Shaping a minibinder against a Mesorhizobium phospholipase D-like protein

The starting design is a 68-residue, three-helix minibinder that lies against its target, a phospholipase D-like domain-containing protein from Mesorhizobium, mainly through its first helix. All structures and outcomes here are computed rather than measured.

Target sequence: MDAMTAIGKVLKEAQSRLLVVDPYLDHTILTDFAAMAAEGVKIDLLADAFAPKTIATLVPAVQRWAAQYGAKRPIEARATAPRLLHDRLIVVDDAKVWTVSQSFKDLATRSPASITVSPAEVATLKSAAYSDMWATATPL

Starting design: MEKHTKEEKEMLVKIFIRLLRVYIRIEGLNVSEEQIERAVKLIKDLVEKGFEDEDEFERKLEEILNEN

Folding the sequences together gives this model.
Amino acid sequence: MDAMTAIGKVLKEAQSRLLVVDPYLDHTILTDFAAMAAEGVKIDLLADAFAPKTIATLVPAVQRWAAQYGAKRPIEARATAPRLLHDRLIVVDDAKVWTVSQSFKDLATRSPASITVSPAEVATLKSAAYSDMWATATPL
Amino acid sequence: MEKHTKEEKEMLVKIFIRLLRVYIRIEGLNVSEEQIERAVKLIKDLVEKGFEDEDEFERKLEEILNEN
Repeated sequence: MDAMTAIGKVLKEAQSRLLVVDPYLDHTILTDFAAMAAEGVKIDLLADAFAPKTIATLVPAVQRWAAQYGAKRPIEARATAPRLLHDRLIVVDDAKVWTVSQSFKDLATRSPASITVSPAEVATLKSAAYSDMWATATPL
Repeated sequence: MEKHTKEEKEMLVKIFIRLLRVYIRIEGLNVSEEQIERAVKLIKDLVEKGFEDEDEFERKLEEILNEN
């Protein structure tokens, strides 16, 4: 199963919220993946301030998404302080956590990748940790 | 992909200045107004050049912010 198909299945599971964590998150999360989520699902994107070039592609893409979809596909991007993000993962509905072996920008180029559901204990810890990071991250 | 409109460049400068101020606060850095002005100039240059030299940007920024 290629990474695009596997990610699509994960995104389609969300009923309320997706939190996507990727230190090198760029515009490809929007161009190649995010529309697979159901309408109404809040999409929260968490990137690292360490990667200015990727942020520079992400910010205009988020603006174009908001202009295109408005409240039908709500979205927000935020950045943590530099070098705080070391995970690549998707938190589904604040509960289930899927780890991704590569950044989304690399997945978009069809690099080999894996996506794995985290055990419940790990998912609880990571969901809480990234909710805290999201709360203090800087809106983009 | 890195080609930005004038309006997008202005927005990116504002965002990176905001990220800079947050970084300074979180790290507890004591920076002068002059250091901030130099860091802002570096940000504007990075945005104008299309983000060509991120490693050099990072190195120069850290040098400016840690002069004390």

On that first helix, Met11, Leu12, Ile15, Phe16 and Leu19 cover a largely nonpolar target surface that includes Pro52, Ile55, Ala56, Val59 and Leu140. The binder's Glu8 and Glu58 form salt bridges with the target's Arg64 and Arg83, and its Glu54 hydrogen-bonds to the backbone of target Lys53. Each step swaps binder residues in the best design so far and is judged against it.

1. Met1Leu, Glu2Gln, Tyr23Phe and Leu46Ile together appear strongly detrimental to predicted binding. Phe23 keeps the contact with target Pro82 and adds Phe50, while positions 1 and 2 stay unengaged. However, Ile46 loses target Pro52 and the binder's His4 stops packing on Ala56, losses that may outweigh the gain.

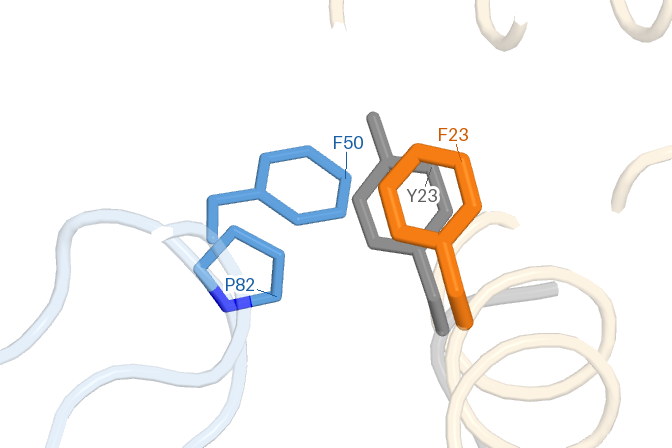
Tyr23Phe near target Phe50 and Pro82, with the old side chain gray, the new one orange and target residues blue. The close-ups each come from a single predicted structure, whose polar contacts are dashed; some don't hold up in repeat predictions, and the text doesn't count them.

2. Met1Arg, Leu12Ile and Glu54Pro are predicted to reduce affinity sharply. No reliable bound arrangement emerges, so the new contacts are unknown. Leu12 had covered target Ala56 and Val59, and proline at 54 both removes a hydrogen-bonding side chain and may strain the third helix.

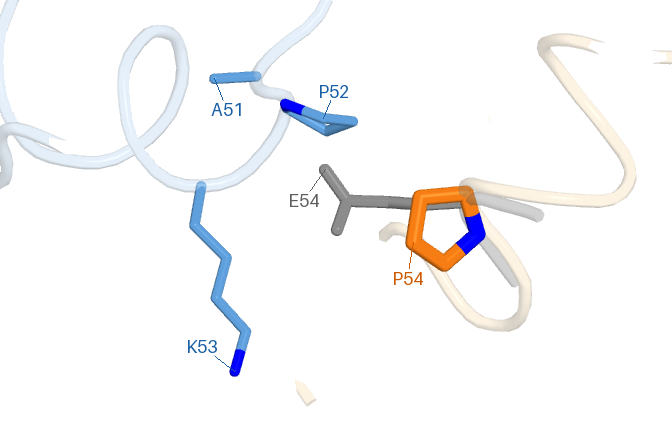
Glu54Pro with target Ala51, Pro52 and Lys53.

3. Ile15Val, Arg18Phe and Glu54Lys produce much looser modelled binding, with the placement uncertain. Valine may fall short of target Val59 and Leu140, phenylalanine cannot repeat Arg18's hydrogen bond to the Pro139 backbone, and lysine brings positive charge beside target Lys53.

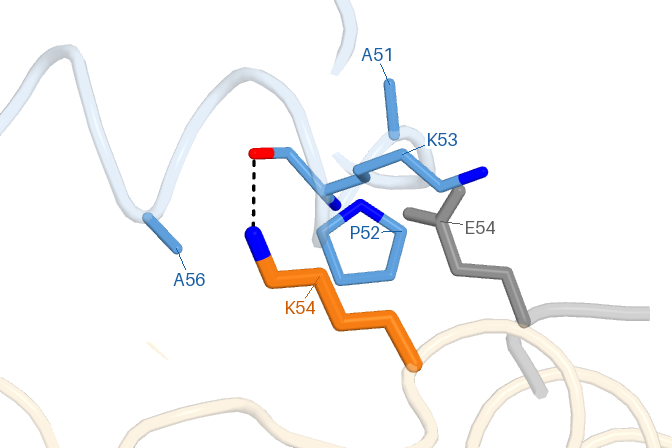
Glu54Lys with target Ala51, Pro52, Lys53 and Ala56.

4. The Met1Leu, Arg18Val, Leu19Phe and Glu54Asp variant looks, in the prediction, like a far worse binder. It cannot be placed with confidence. Phenylalanine may crowd Leu19's site among target Ala49, Thr138 and Leu140, and aspartate may be too short to reach as Glu54 does.

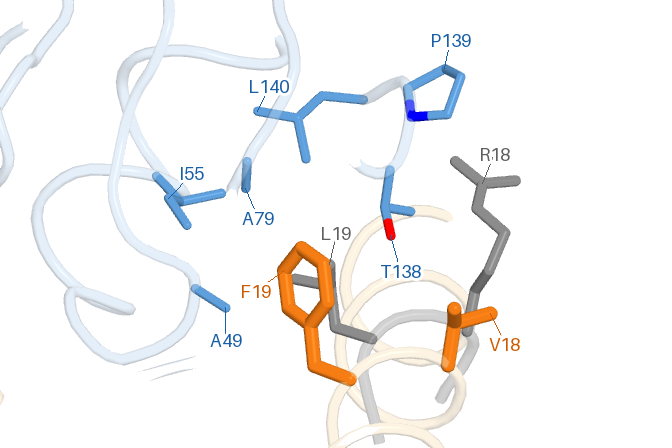
Leu19Phe and Arg18Val near target Ala49, Thr138 and Leu140.

5. Tyr23Gly, Ile26Lys, Asp55Glu and Glu58Asn appear beneficial to predicted binding, and all are carried forward. Gly23 gives up target Pro82, and position 55 remains unengaged. Lys26 hydrogen-bonds to the target backbone at Thr136, and Asn58 does so at Phe50 while keeping the packing there. The binder's Glu62 takes over the salt bridge to Arg83. The new backbone bonds may explain the gain, though no swap is isolated.

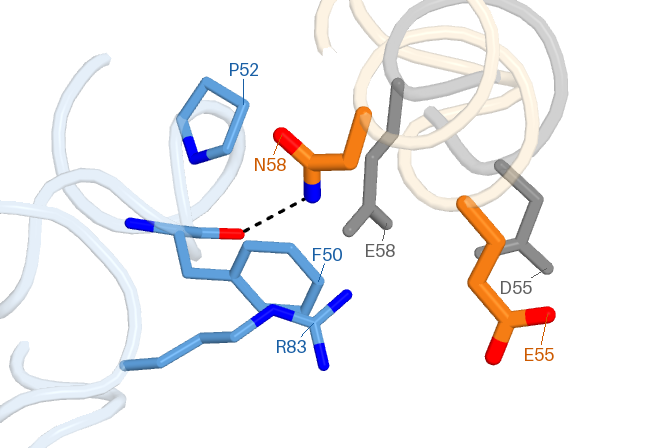
Glu58Asn and Asp55Glu with target Phe50, Pro52 and Arg83.

6. Glu54Asp and Asn58Asp are predicted to reduce affinity greatly. Asp54 only grazes target Pro52 and Lys53, Asp58 lets go of Phe50, and both backbone hydrogen bonds vanish. The binder's Leu46 also leaves Pro52. Position 54 probably needs glutamate's reach, while aspartate at 58 lacks asparagine's hydrogen-donating amide.

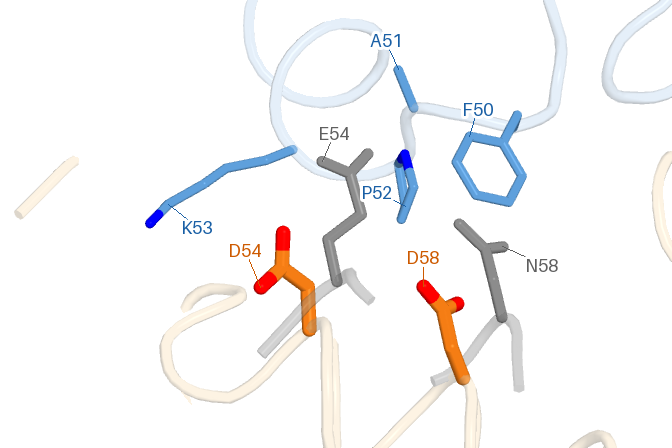
Glu54Asp and Asn58Asp along target Phe50 to Lys53.

7. Glu2Tyr, Leu12Ile and Lys26His produce much looser computed binding. Tyr2 gains target Thr57, Pro60 and Arg64, Ile12 still touches Ala56, and His26 trades the Thr136 hydrogen bond for packing on Ala81. These contacts do not explain so large a drop.

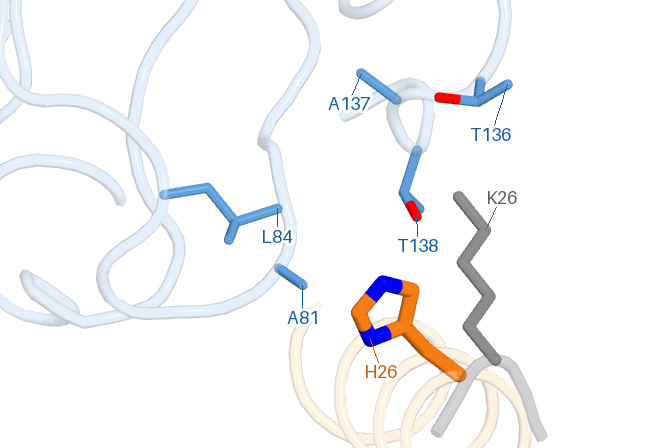
Lys26His near target Ala81 and Thr136.

8. The Glu8Val and Phe16Val variant is modelled as a far worse binder, without a dependable position on the target. Valine cannot form Glu8's salt bridge to target Arg64, and it probably leaves a gap where Phe16's ring covered Pro52 and Ile55.

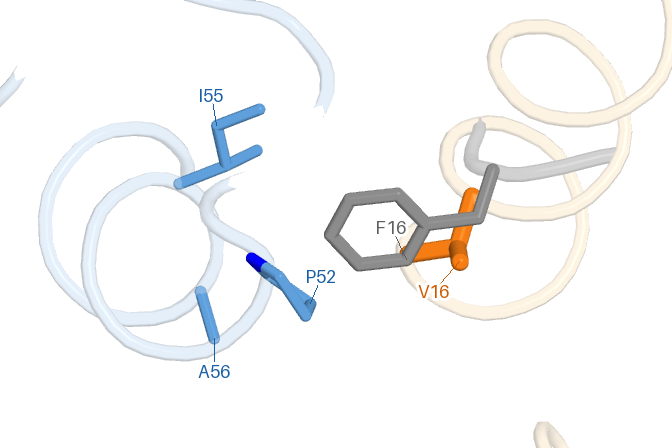
Phe16Val with target Pro52, Ile55 and Ala56.

9. Glu2Pro and Ala39Gly appear beneficial to computed binding, and both are kept. Neither position touches the target steadily before or after, but the binder's Met1 now meets target Lys53 and Leu12 regains Val59. The effect may be indirect, perhaps with proline restraining the binder's opening loop.

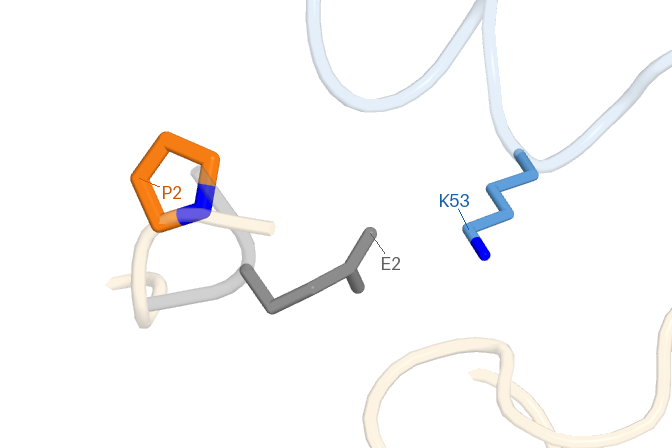
Glu2Pro with target Lys53.

10. His4Leu, Leu19Ala, Lys26Ile and Glu54Asp are predicted to reduce affinity steeply. The docking is uncertain. The original side chains at 4, 26 and 54 were hydrogen-bonding partners for the target backbone at Ala56, Thr136 and Lys53, and alanine probably cannot fill Leu19's place against Thr138 and Leu140.

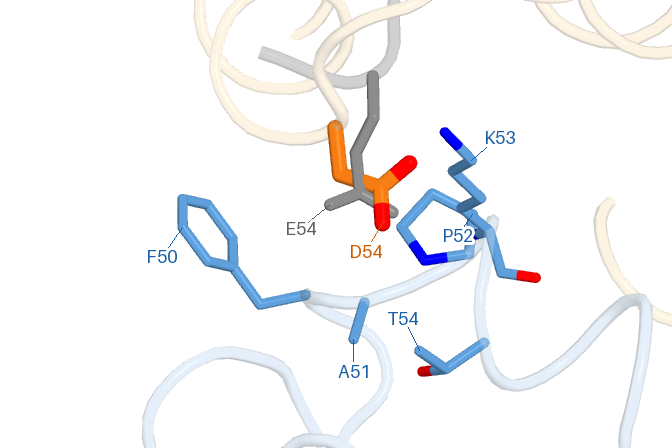
Glu54Asp, overlaid on the earlier design's pose, along target Phe50 to Thr54.

11. Arg18Glu, Val22Gly and Leu46Phe produce tighter predicted binding and are carried forward. Glu18 and Gly22 only brush target Thr138, which Arg18 had pressed against. Phe46 stays on target Pro52, and aromatic rings often pack well on proline. The binder's Leu19 regains Ala49, its Lys26 exchanges the Thr136 bond for contact with Ala81, and its Phe51 leaves Pro52 and Lys53. This mixed picture singles out no cause.

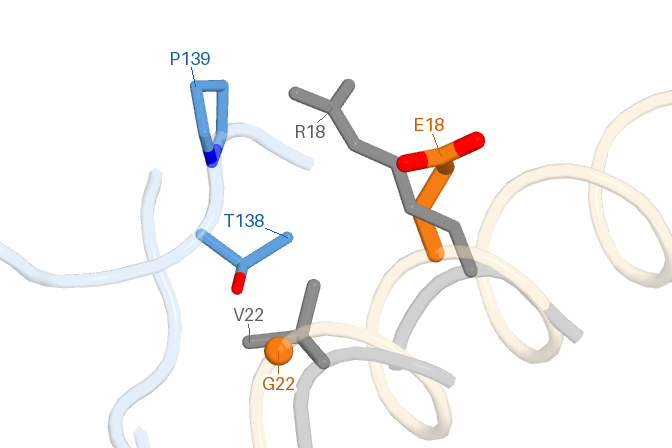
Arg18Glu and Val22Gly with target Thr138 and Pro139.

12. The Ile15Tyr and Leu19Ile variant looks like a much worse binder in the model. Tyr15 keeps target Val59 and Leu140 and adds Pro139, Ile19 shifts from Ala49 to Ala79, and the binder's Lys26 loses Ala81. Much of the contact survives, so the cause is unclear, though the new shapes may fit less snugly.

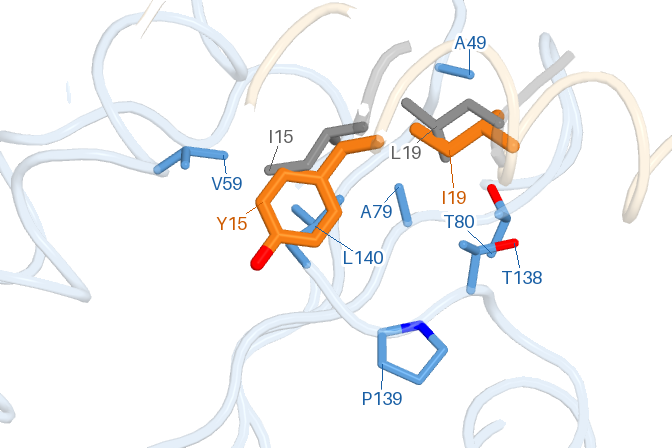
Leu19Ile and Ile15Tyr near target Ala49, Val59, Ala79 and Leu140.

13. Glu8Met and Leu12Ala appear highly detrimental to predicted binding. No trustworthy complex results. Methionine removes the charge facing target Arg64, and alanine likely opens a cavity where Leu12 covered Ala56 and Val59.

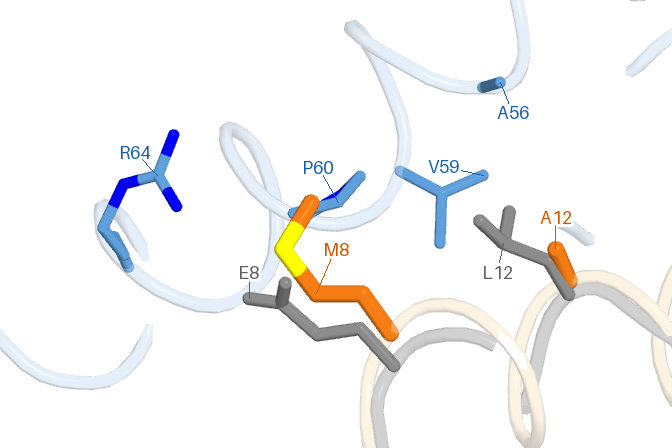
Leu12Ala and Glu8Met, overlaid on the earlier design's pose, with target Ala56, Val59, Pro60 and Arg64.

14. Met1Tyr, Phe16Trp, Leu19Pro and Glu54Asn are predicted to lower affinity drastically, leaving the binder's position unresolved. All four sites had touched the target, with Met1 on Lys53 and Thr57. Proline may break the main contact helix, tryptophan may crowd target Pro52 and Ile55, and asparagine shortens position 54.

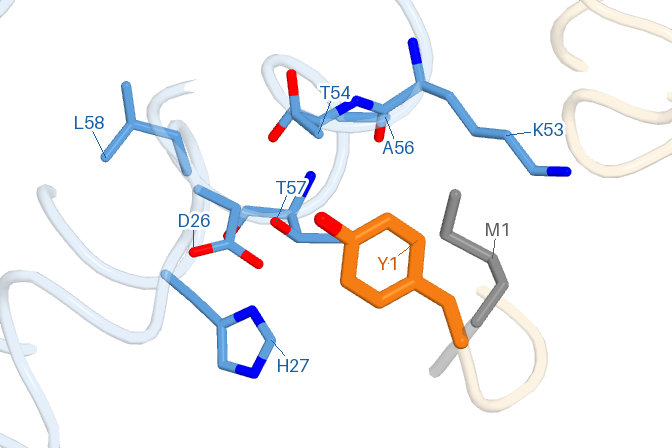
Met1Tyr, overlaid on the earlier design's pose, near target Lys53 and Thr57.

15. Glu8Gln and Glu27Ile produce about equivalent predicted binding and are not kept. Gln8 still rests on target Pro60 but loses the Arg64 salt bridge. Ile27 packs against Ala81, whereas Glu27 only skimmed Pro82. Either the bridge matters little or the new packing offsets its loss.

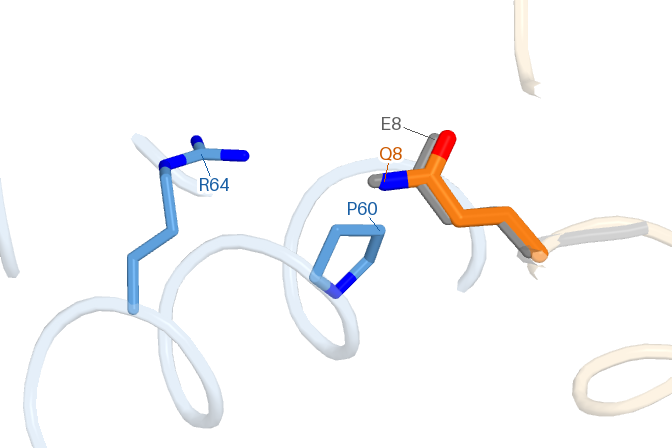
Glu8Gln with target Pro60 and Arg64.

16. The Leu12Pro, Phe16Leu, Gly23Thr and Glu62Phe variant is computed to be a far worse binder, with no reliable placement. Proline may distort the first helix, leucine offers target Pro52 and Ile55 less surface, threonine adds bulk near Ala81, and phenylalanine cannot form the salt bridge to Arg83.

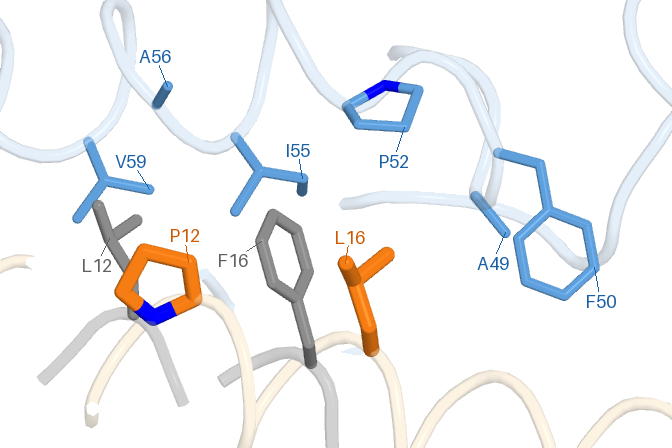
Phe16Leu and Leu12Pro near target Pro52, Ile55, Ala56 and Val59.

17. Glu8Tyr, Glu27Gln and Asn58Ile appear very detrimental to modelled binding. Tyr8 keeps target Pro60 but not Arg64, and Gln27 remains marginal. Ile58 packs on Phe50 and Pro52 without the backbone hydrogen bond. The binder's His4 also loses its bond to Ala56, and Met1 detaches. Extra nonpolar contact apparently cannot make up for these losses.

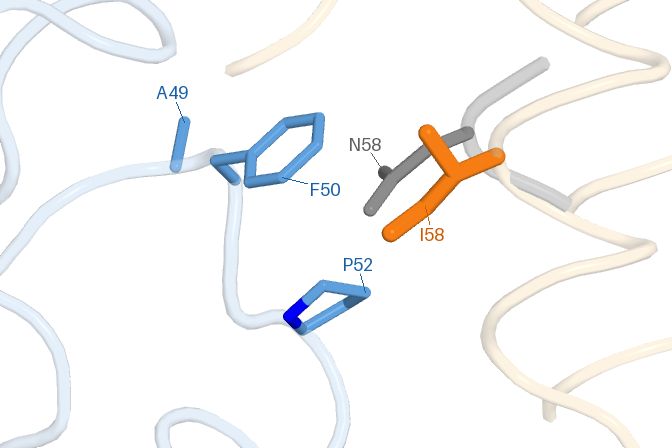
Asn58Ile with target Ala49, Phe50 and Pro52.

18. Glu8Arg, Glu27Val and Glu54Leu are predicted to reduce affinity severely, and the bound arrangement is uncertain. Arginine may repel target Arg64, and leucine cannot supply Glu54's hydrogen bond to the Lys53 backbone. Position 27 had little contact to lose.

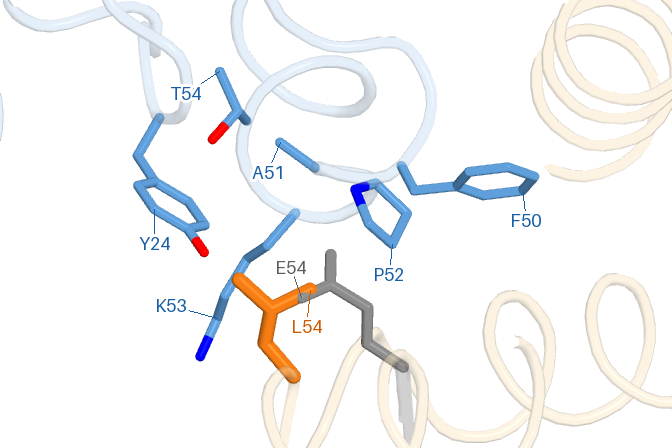
Glu54Leu along target Phe50 to Thr54.

The best design overall comes from step 11 and includes the swaps from steps 5 and 9. It is predicted to bind far better than the start, with a confidently modelled interface.

Final design: MPKHTKEEKEMLVKIFIELLRGGIRKEGLNVSEEQIERGVKLIKDFVEKGFEDEEEFNRKLEEILNEN

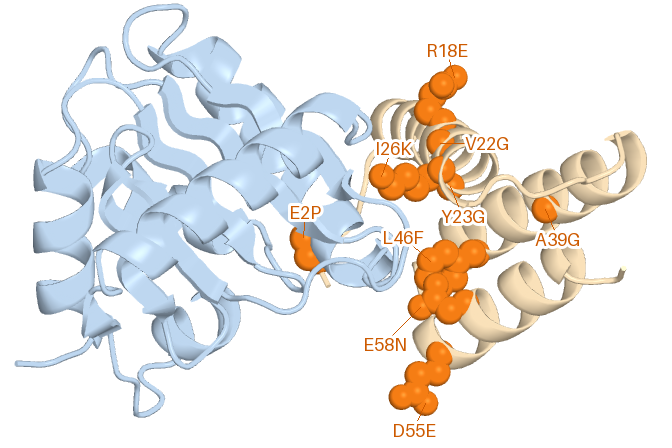
The final complex, with the target pale blue, the binder pale orange and side chains that differ from the start as orange spheres.

Because swaps always come in groups, the preferences at single positions are inferences. The predictions favor a nonpolar face on the binder's first helix: Leu12 on target Ala56 and Val59, Ile15 on Val59 and Leu140, Phe16 on Pro52 and Ile55, and Leu19 among Ala49, Thr138 and Leu140. Every variant altering these residues fares far worse, even with similar side chains. Phenylalanine at binder position 46 is a suitable further partner for target Pro52.

Around this core, the predictions favor polar side chains that reach the target backbone: His4 to Ala56, Glu54 to Lys53 and Asn58 to Phe50. The binder's Glu62 and Glu8 complement target Arg83 and Arg64, although glutamine at 8 is tolerated alongside Ile27. Large side chains seem unnecessary at binder positions 22 and 23, as does arginine at 18. The changes to avoid are resizing the nonpolar core, putting proline in the contact helices, replacing Glu54, and giving up backbone hydrogen bonds at 4 or 58 for nonpolar bulk.